# Mutating a minibinder against a DUF433 domain-containing protein

The target is a DUF433 domain-containing protein.

Target sequence: MKNKNPIWEDRIVTDPLILAGKPTIKGTRISVELIMELLDGGRSEADIIRRYSHITLKDIQACREYAATGVKLSNVTWADIDAIMDGKR

Starting binder: SMEEKKKYVKKMIDVLEKEAEKLPEKERKELKKIFKDLKKVLDDPEILESIDKLYARVAKLEDDPDSPEAPFKKFKNIILKVLEFLAN

Co-folded model of the target and the binder:
Amino acid sequence: MKNKNPIWEDRIVTDPLILAGKPTIKGTRISVELIMELLDGGRSEADIIRRYSHITLKDIQACREYAATGVKLSNVTWADIDAIMDGKR
Amino acid sequence: SMEEKKKYVKKMIDVLEKEAEKLPEKERKELKKIFKDLKKVLDDPEILESIDKLYARVAKLEDDPDSPEAPFKKFKNIILKVLEFLAN
């Protein structure tokens, strides 16, 4: 039977007062976009939890499932920003 | 640490200010206001609330609809990413 309660339902929130309503992990300012960029950049889930010790593996999985619904990510990445900074003498 | 993040962000603001000098006057003037306010965030004792307020204000800014490249949007998105970095 189909599951109608995706794992992100209780873990990903949009609050207009937090990051202008971007999807974030409940109780934090950690956006789905941030988590997905770290994962796409090759960081392991363990590394992410080490840096953000107040989130869990279920929170990260919730970000993955939320992103699969078609959440649009910024067209600027940290790699873009780092390239700008590295061009400075 | 938060002090290391602030130091890096100060360097980013300096670089972004130089890059913004290439923009038309309207966009450059608006970004100058934002960079000033971003510097104030770094010194605000209630930094998380200050981040949220500036984030919401910057997120509402729109490009000139007559601009084919939308150069303001790139700077806007960088500034939003910087604010999220400071918050985390």

All structures and binding effects here are model predictions, and experiments might show something different.

## Round 1: Tyr55Glu

Tyr55, on binder helix 3, rests against target Leu19, Ala20 and Lys22 and hydrogen-bonds to that lysine. With glutamate in its place, computed binding holds level, so the baseline keeps tyrosine.

Glu55 touches target Leu19, hydrogen-bonds to its backbone and forms a salt bridge with Arg29, while binder Ala59 and Leu80 take over contact with target Ala20. These polar links may offset the loss of the ring.

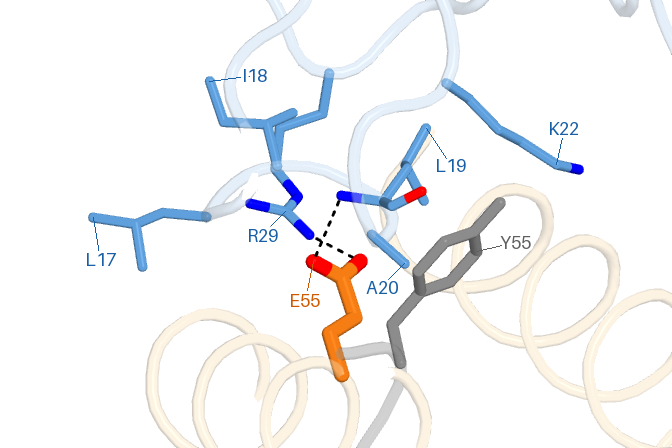
Tyr55Glu beside target Leu19, Ala20, Lys22 and Arg29, with the old side chain gray, the new one orange and target residues blue. Here and below, any dashes link polar atoms that lie close in one sampled model; the text goes by what most predictions agree on, which may be fewer bonds.

## Round 2: Asp52Glu

Asp52, also on binder helix 3, forms a salt bridge with target Arg29. Lengthening it to glutamate sends computed binding up, and the mutation enters the baseline.

Glu52 keeps the bridge, reaches target Ile18 and Leu19, and hydrogen-bonds to the Leu19 backbone. The extra methylene probably lets one acidic side chain engage this loop and the arginine together.

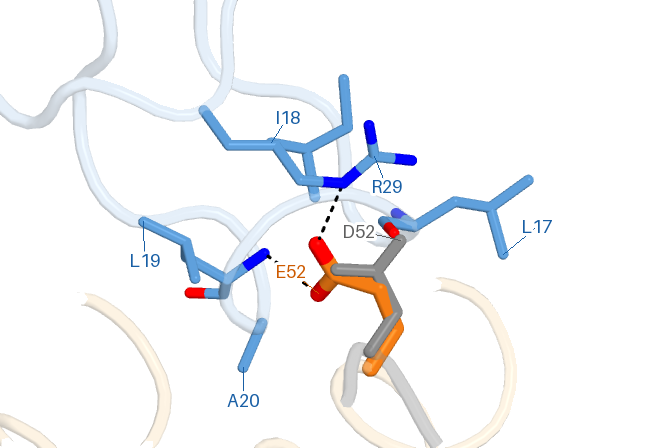
Asp52Glu with target Ile18, Leu19 and Arg29.

## Round 3: Lys73Ser

Lys73, on binder helix 4, has no lasting contact with the target. Computed binding rises with serine, which is carried forward.

Ser73 hydrogen-bonds to target Asn75, while binder Asn88 loses its contact with target Ile30. The new bond may contribute, but the gain could also come from removing a long, charged side chain at the edge of the interface.

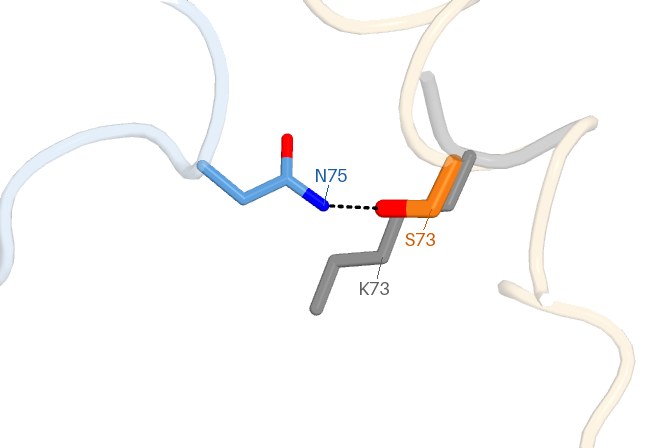
Lys73Ser next to target Asn75.

## Round 4: Lys5Arg

Lys5, early in binder helix 1, has no regular partner on the target. Arginine leaves computed binding about where it was and is not kept.

Arg5 only grazes target Arg51, so the swap seems to add little. The bond from binder Ser73 to target Asn75 disappears at no evident cost, which suggests it is not the whole explanation for round 3.

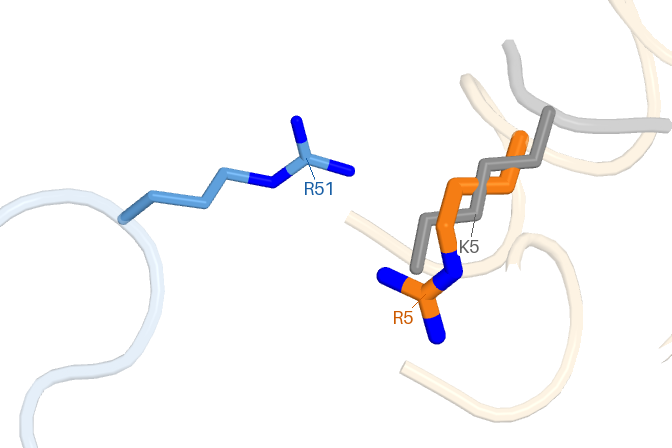
Lys5Arg near target Arg51.

## Round 5: Glu19Arg

Glu19, on binder helix 1, makes a salt bridge with target Arg89. The mutation reverses its charge. Computed binding goes up, and Arg19 joins Glu52 and Ser73 in the baseline.

The bridge is gone, but Arg19 lies against target Ile84 and hydrogen-bonds to the backbone of Arg89. Arginine's long stem can cover a hydrophobic surface while its tip donates to a carbonyl, a combination that apparently outweighs the old charge pair.

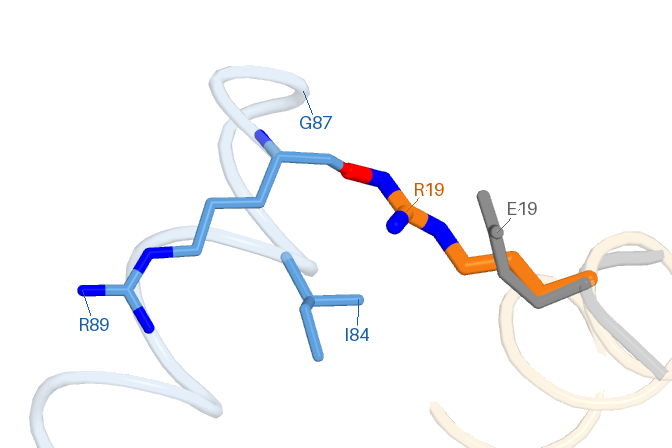
Glu19Arg with target Ile84, Gly87 and Arg89.

## Round 6: Ile78Leu

Ile78, on binder helix 4, sits against target Val76 and Ile81. Its isomer leucine brings computed binding down, so isoleucine stays.

Leu78 keeps both partners and adds target Ile84, so the contacts do not explain the drop. Moving the branch point outward may give a less comfortable fit.

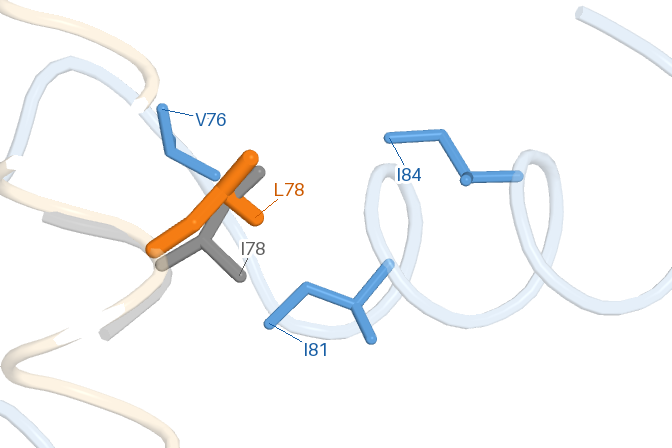
Ile78Leu among target Val76, Ile81 and Ile84.

## Round 7: Tyr55Gln

In the current baseline, binder Tyr55 covers target Leu19 and Ala20 and hydrogen-bonds to Lys22. With glutamine, computed binding falls sharply, and the mutation is dropped.

Gln55 trades those contacts for a hydrogen bond to target Arg29. Among other shifts, binder Glu52 loses its hold on target Ile18 and the Leu19 backbone. Unlike glutamate in round 1, neutral glutamine cannot compensate with a salt bridge, which may explain the difference, although the baseline has also changed since then.

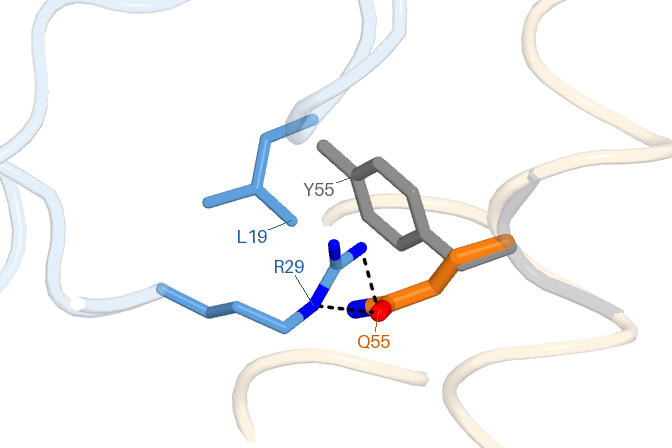
Tyr55Gln with target Leu19 and Arg29, the old binder superimposed on the new pose.

## Round 8: Tyr8Trp

Tyr8, on binder helix 1, leans on target Met85. Tryptophan makes no real difference to computed binding, and the baseline stands.

The larger ring touches target Trp78 and Ile81 as well as Met85, and binder Lys11 settles against that methionine. Binder Met12, however, loses target Trp78, so the packing may be redistributed more than improved.

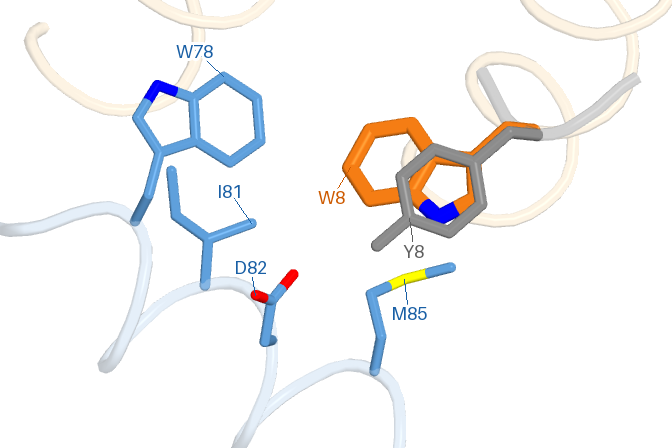
Tyr8Trp facing target Trp78, Ile81, Asp82 and Met85.

## Round 9: Ile78Met

Binder Ile78, in contact with target Val76 and Ile81, now becomes methionine. Computed binding is essentially unchanged, and isoleucine remains.

Met78 reaches the same target residues as leucine did, including Ile84, while binder Glu84 comes near the like-charged target Glu33. A flexible, unbranched chain may adapt to this space better than leucine, but neither shows a net benefit from the added reach.

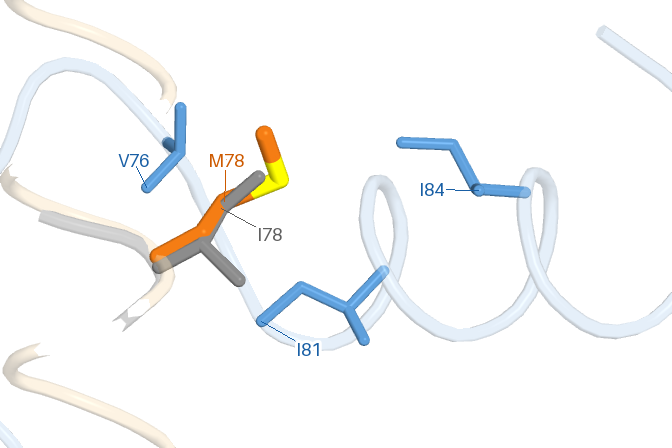
Ile78Met among target Val76, Ile81 and Ile84.

## Round 10: Tyr55Phe

Binder Tyr55 meets target Leu19 and Ala20 and hydrogen-bonds to Lys22; phenylalanine removes only its hydroxyl. Computed binding drops steeply, so tyrosine is retained.

The variant cannot be placed reliably on the target, leaving its contacts unknown. Taken with the glutamate and glutamine results, this suggests that position 55 needs a polar link to the target loop carrying Leu19 and Lys22.

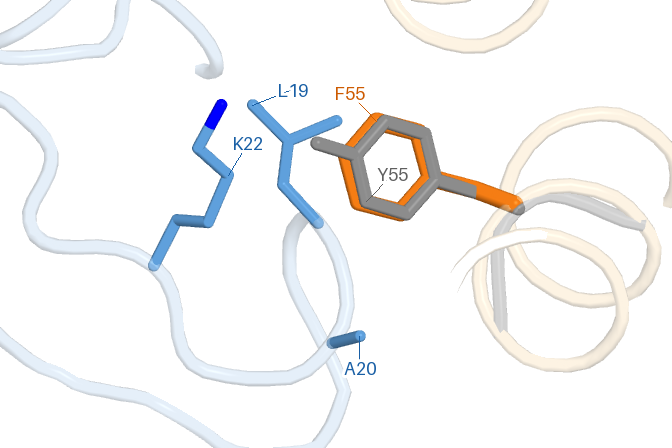
Tyr55Phe overlaid on the baseline pose, with target Leu19, Ala20 and Lys22.

## Round 11: Lys74Ser

Lys74, on binder helix 4, just brushes target Asn75 and Val76. Computed binding stays flat with serine, and the baseline is unchanged.

Ser74 makes equally faint contact, so the lysine probably contributes little. Binder Ser73 again loses its bond to target Asn75 with no apparent penalty.

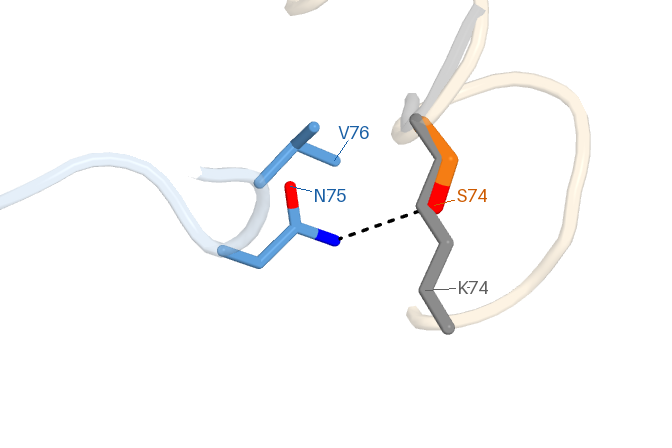
Lys74Ser beside target Asn75 and Val76.

## Round 12: Tyr8His

Histidine replaces binder Tyr8, whose partner is target Met85. There is no clear movement in computed binding, and tyrosine stays.

His8 has no persistent target contact, and binder Met12 parts from target Ile81. Direct packing between position 8 and the target therefore seems dispensable.

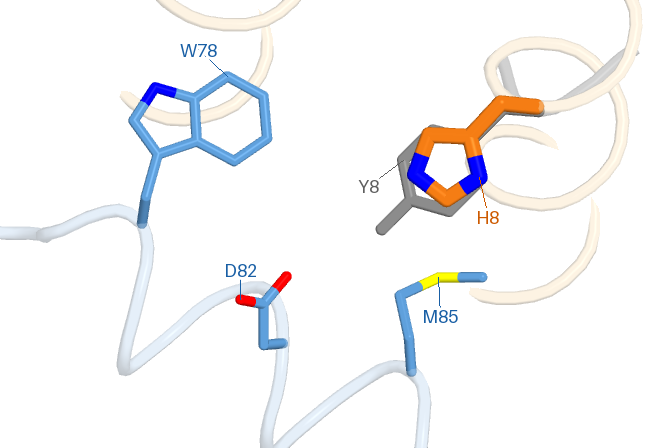
Tyr8His near target Trp78, Asp82 and Met85.

## Round 13: Glu52His

Binder Glu52 touches target Ile18 and Leu19, hydrogen-bonds to the Leu19 backbone and pairs with the charge of Arg29. Histidine takes computed binding far down and is not adopted.

His52 preserves the loop contacts and the backbone bond, but lies against target Arg29 without a salt bridge. Although some contacts on binder helix 4 also shift, the missing negative charge is the likeliest cause.

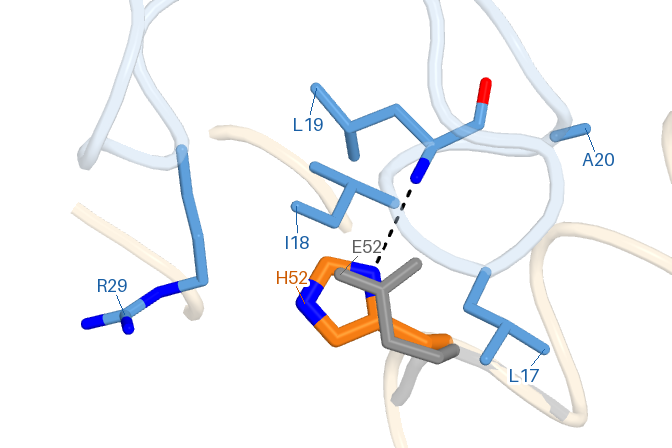
Glu52His with target Ile18, Leu19 and Arg29.

## Round 14: Lys74Asn

Binder Lys74, in glancing contact with target Asn75 and Val76, changes to asparagine. Computed binding comes out much the same, so the baseline keeps lysine.

Asn74 and binder Asn77 both rest on target Val76, and binder Lys81 hydrogen-bonds to its backbone, while the bond from binder Ser73 is lost. This looks like an even trade at a tolerant edge.

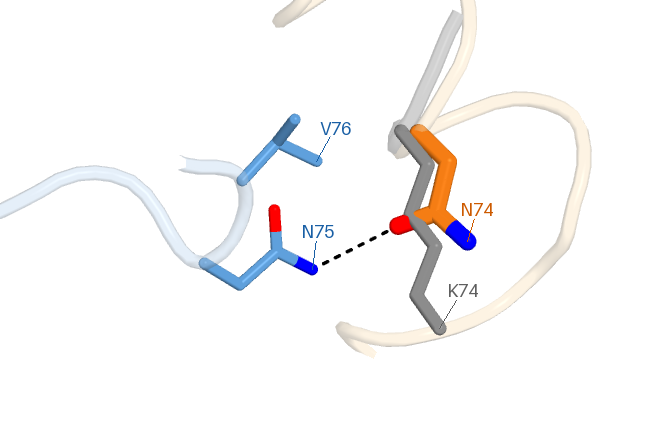
Lys74Asn beside target Asn75 and Val76.

## Round 15: Glu84Ile

Glu84, on binder helix 4, lies against target Leu19 and Leu34 and hydrogen-bonds to both the side chain and backbone of Ser31. Isoleucine causes a large fall in computed binding, and glutamate stays.

No dependable bound structure emerges. Isoleucine could suit the leucines, but it cannot accept hydrogen bonds and would probably leave target Ser31 covered without a polar partner.

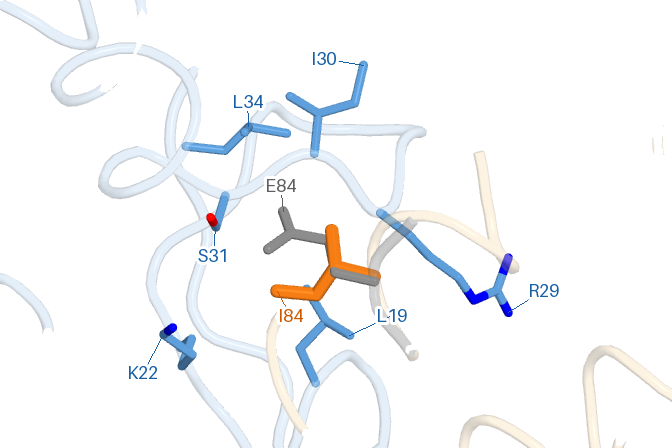
Glu84Ile overlaid on the baseline pose, with target Leu19, Lys22, Ser31 and Leu34.

## Round 16: Lys11Val

Lys11, on binder helix 1, makes only slight contact with target Met85. Computed binding plunges with valine, which is discarded.

The variant's position on the target is uncertain, and so slight an original contact does not explain the loss. Valine is beta-branched and less suited to helices, so it may disturb helix 1.

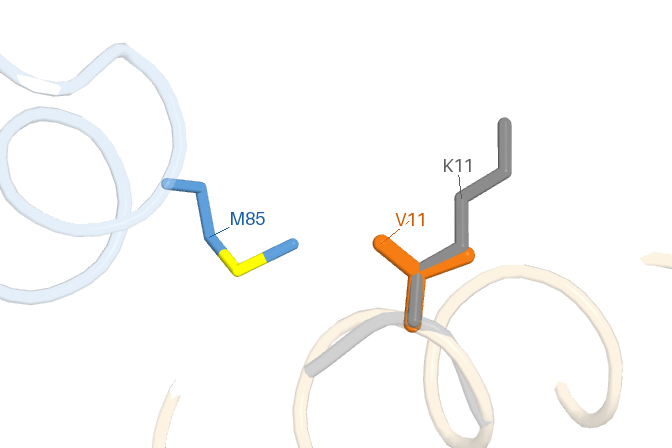
Lys11Val overlaid on the baseline pose, near target Met85.

## Round 17: Tyr8Leu

Binder Tyr8, resting on target Met85, becomes leucine. Computed binding goes down by a wide margin, and the baseline holds.

The prediction gives no trustworthy arrangement of the complex. Since histidine is tolerated without a steady target contact, losing Met85 is an unlikely cause. The tolerated residues all have flat aromatic rings, which may support the binder's own packing.

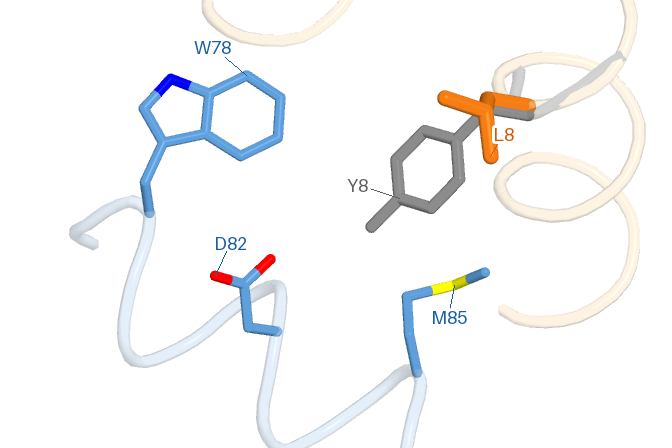
Tyr8Leu overlaid on the baseline pose, with target Trp78, Asp82 and Met85.

## Round 18: Val82Glu

Val82, on binder helix 4, scarcely reaches target Trp78. With glutamate, computed binding is much lower, so valine is kept.

Glu82 presses against target Trp78, while binder Met12 loses that tryptophan and binder Val15 loses target Met85. A charge in this hydrophobic patch is probably costly to bury and may unsettle helix 1; new contacts with target Val76 do not make up for it.

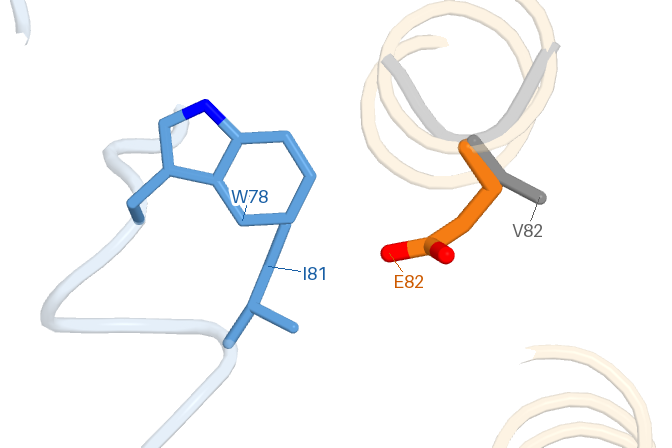
Val82Glu beside target Trp78 and Ile81.

## The resulting design

The best design carries Asp52Glu/Lys73Ser/Glu19Arg. Its computed binding is far above that of the start, and its interface is predicted with confidence.

Final binder: SMEEKKKYVKKMIDVLEKRAEKLPEKERKELKKIFKDLKKVLDDPEILESIEKLYARVAKLEDDPDSPEAPFSKFKNIILKVLEFLAN

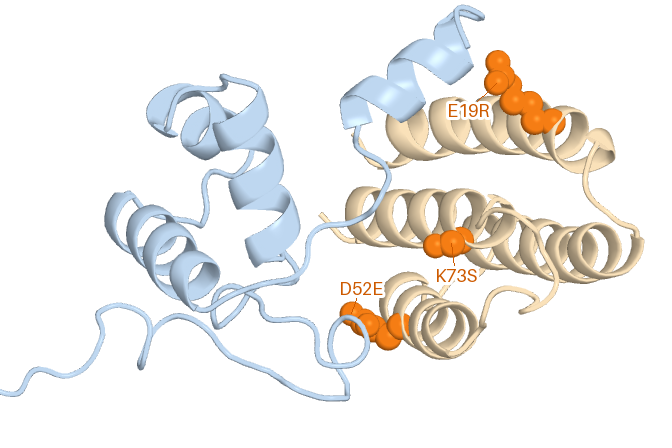
The whole final complex, with the target pale blue, the binder pale orange and side chains that differ from the start as orange spheres.

## What this target wants from a binder

Around target Leu19, Lys22, Arg29 and Ser31, the predictions favor well-placed polar groups. Binder position 52 does best with glutamate, which offers both reach and negative charge. Position 55 suits tyrosine, with glutamate comparable in the starting design, and position 84 favors the glutamate that bonds to target Ser31.

On target Trp78, Ile81, Ile84 and Met85, the predictions favor hydrophobic cover, supplied by binder Met12, Val15, Ile78 and Phe85 and extended by Arg19. Binder Lys81 adds packing and a salt bridge to target Glu37. Of these positions, only 19 and 78 are mutated here, so the roles of the others rest on modelled contacts alone. Nearby, binder position 8 accepts the aromatic rings tried, 73 prefers serine to lysine, and 74 tolerates smaller polar residues.

For predicted binding, the changes to avoid are histidine at binder position 52, phenylalanine or glutamine at 55, isoleucine at 84, leucine at 8 or 78, valine at 11, and an acid at 82 beside the hydrophobic patch.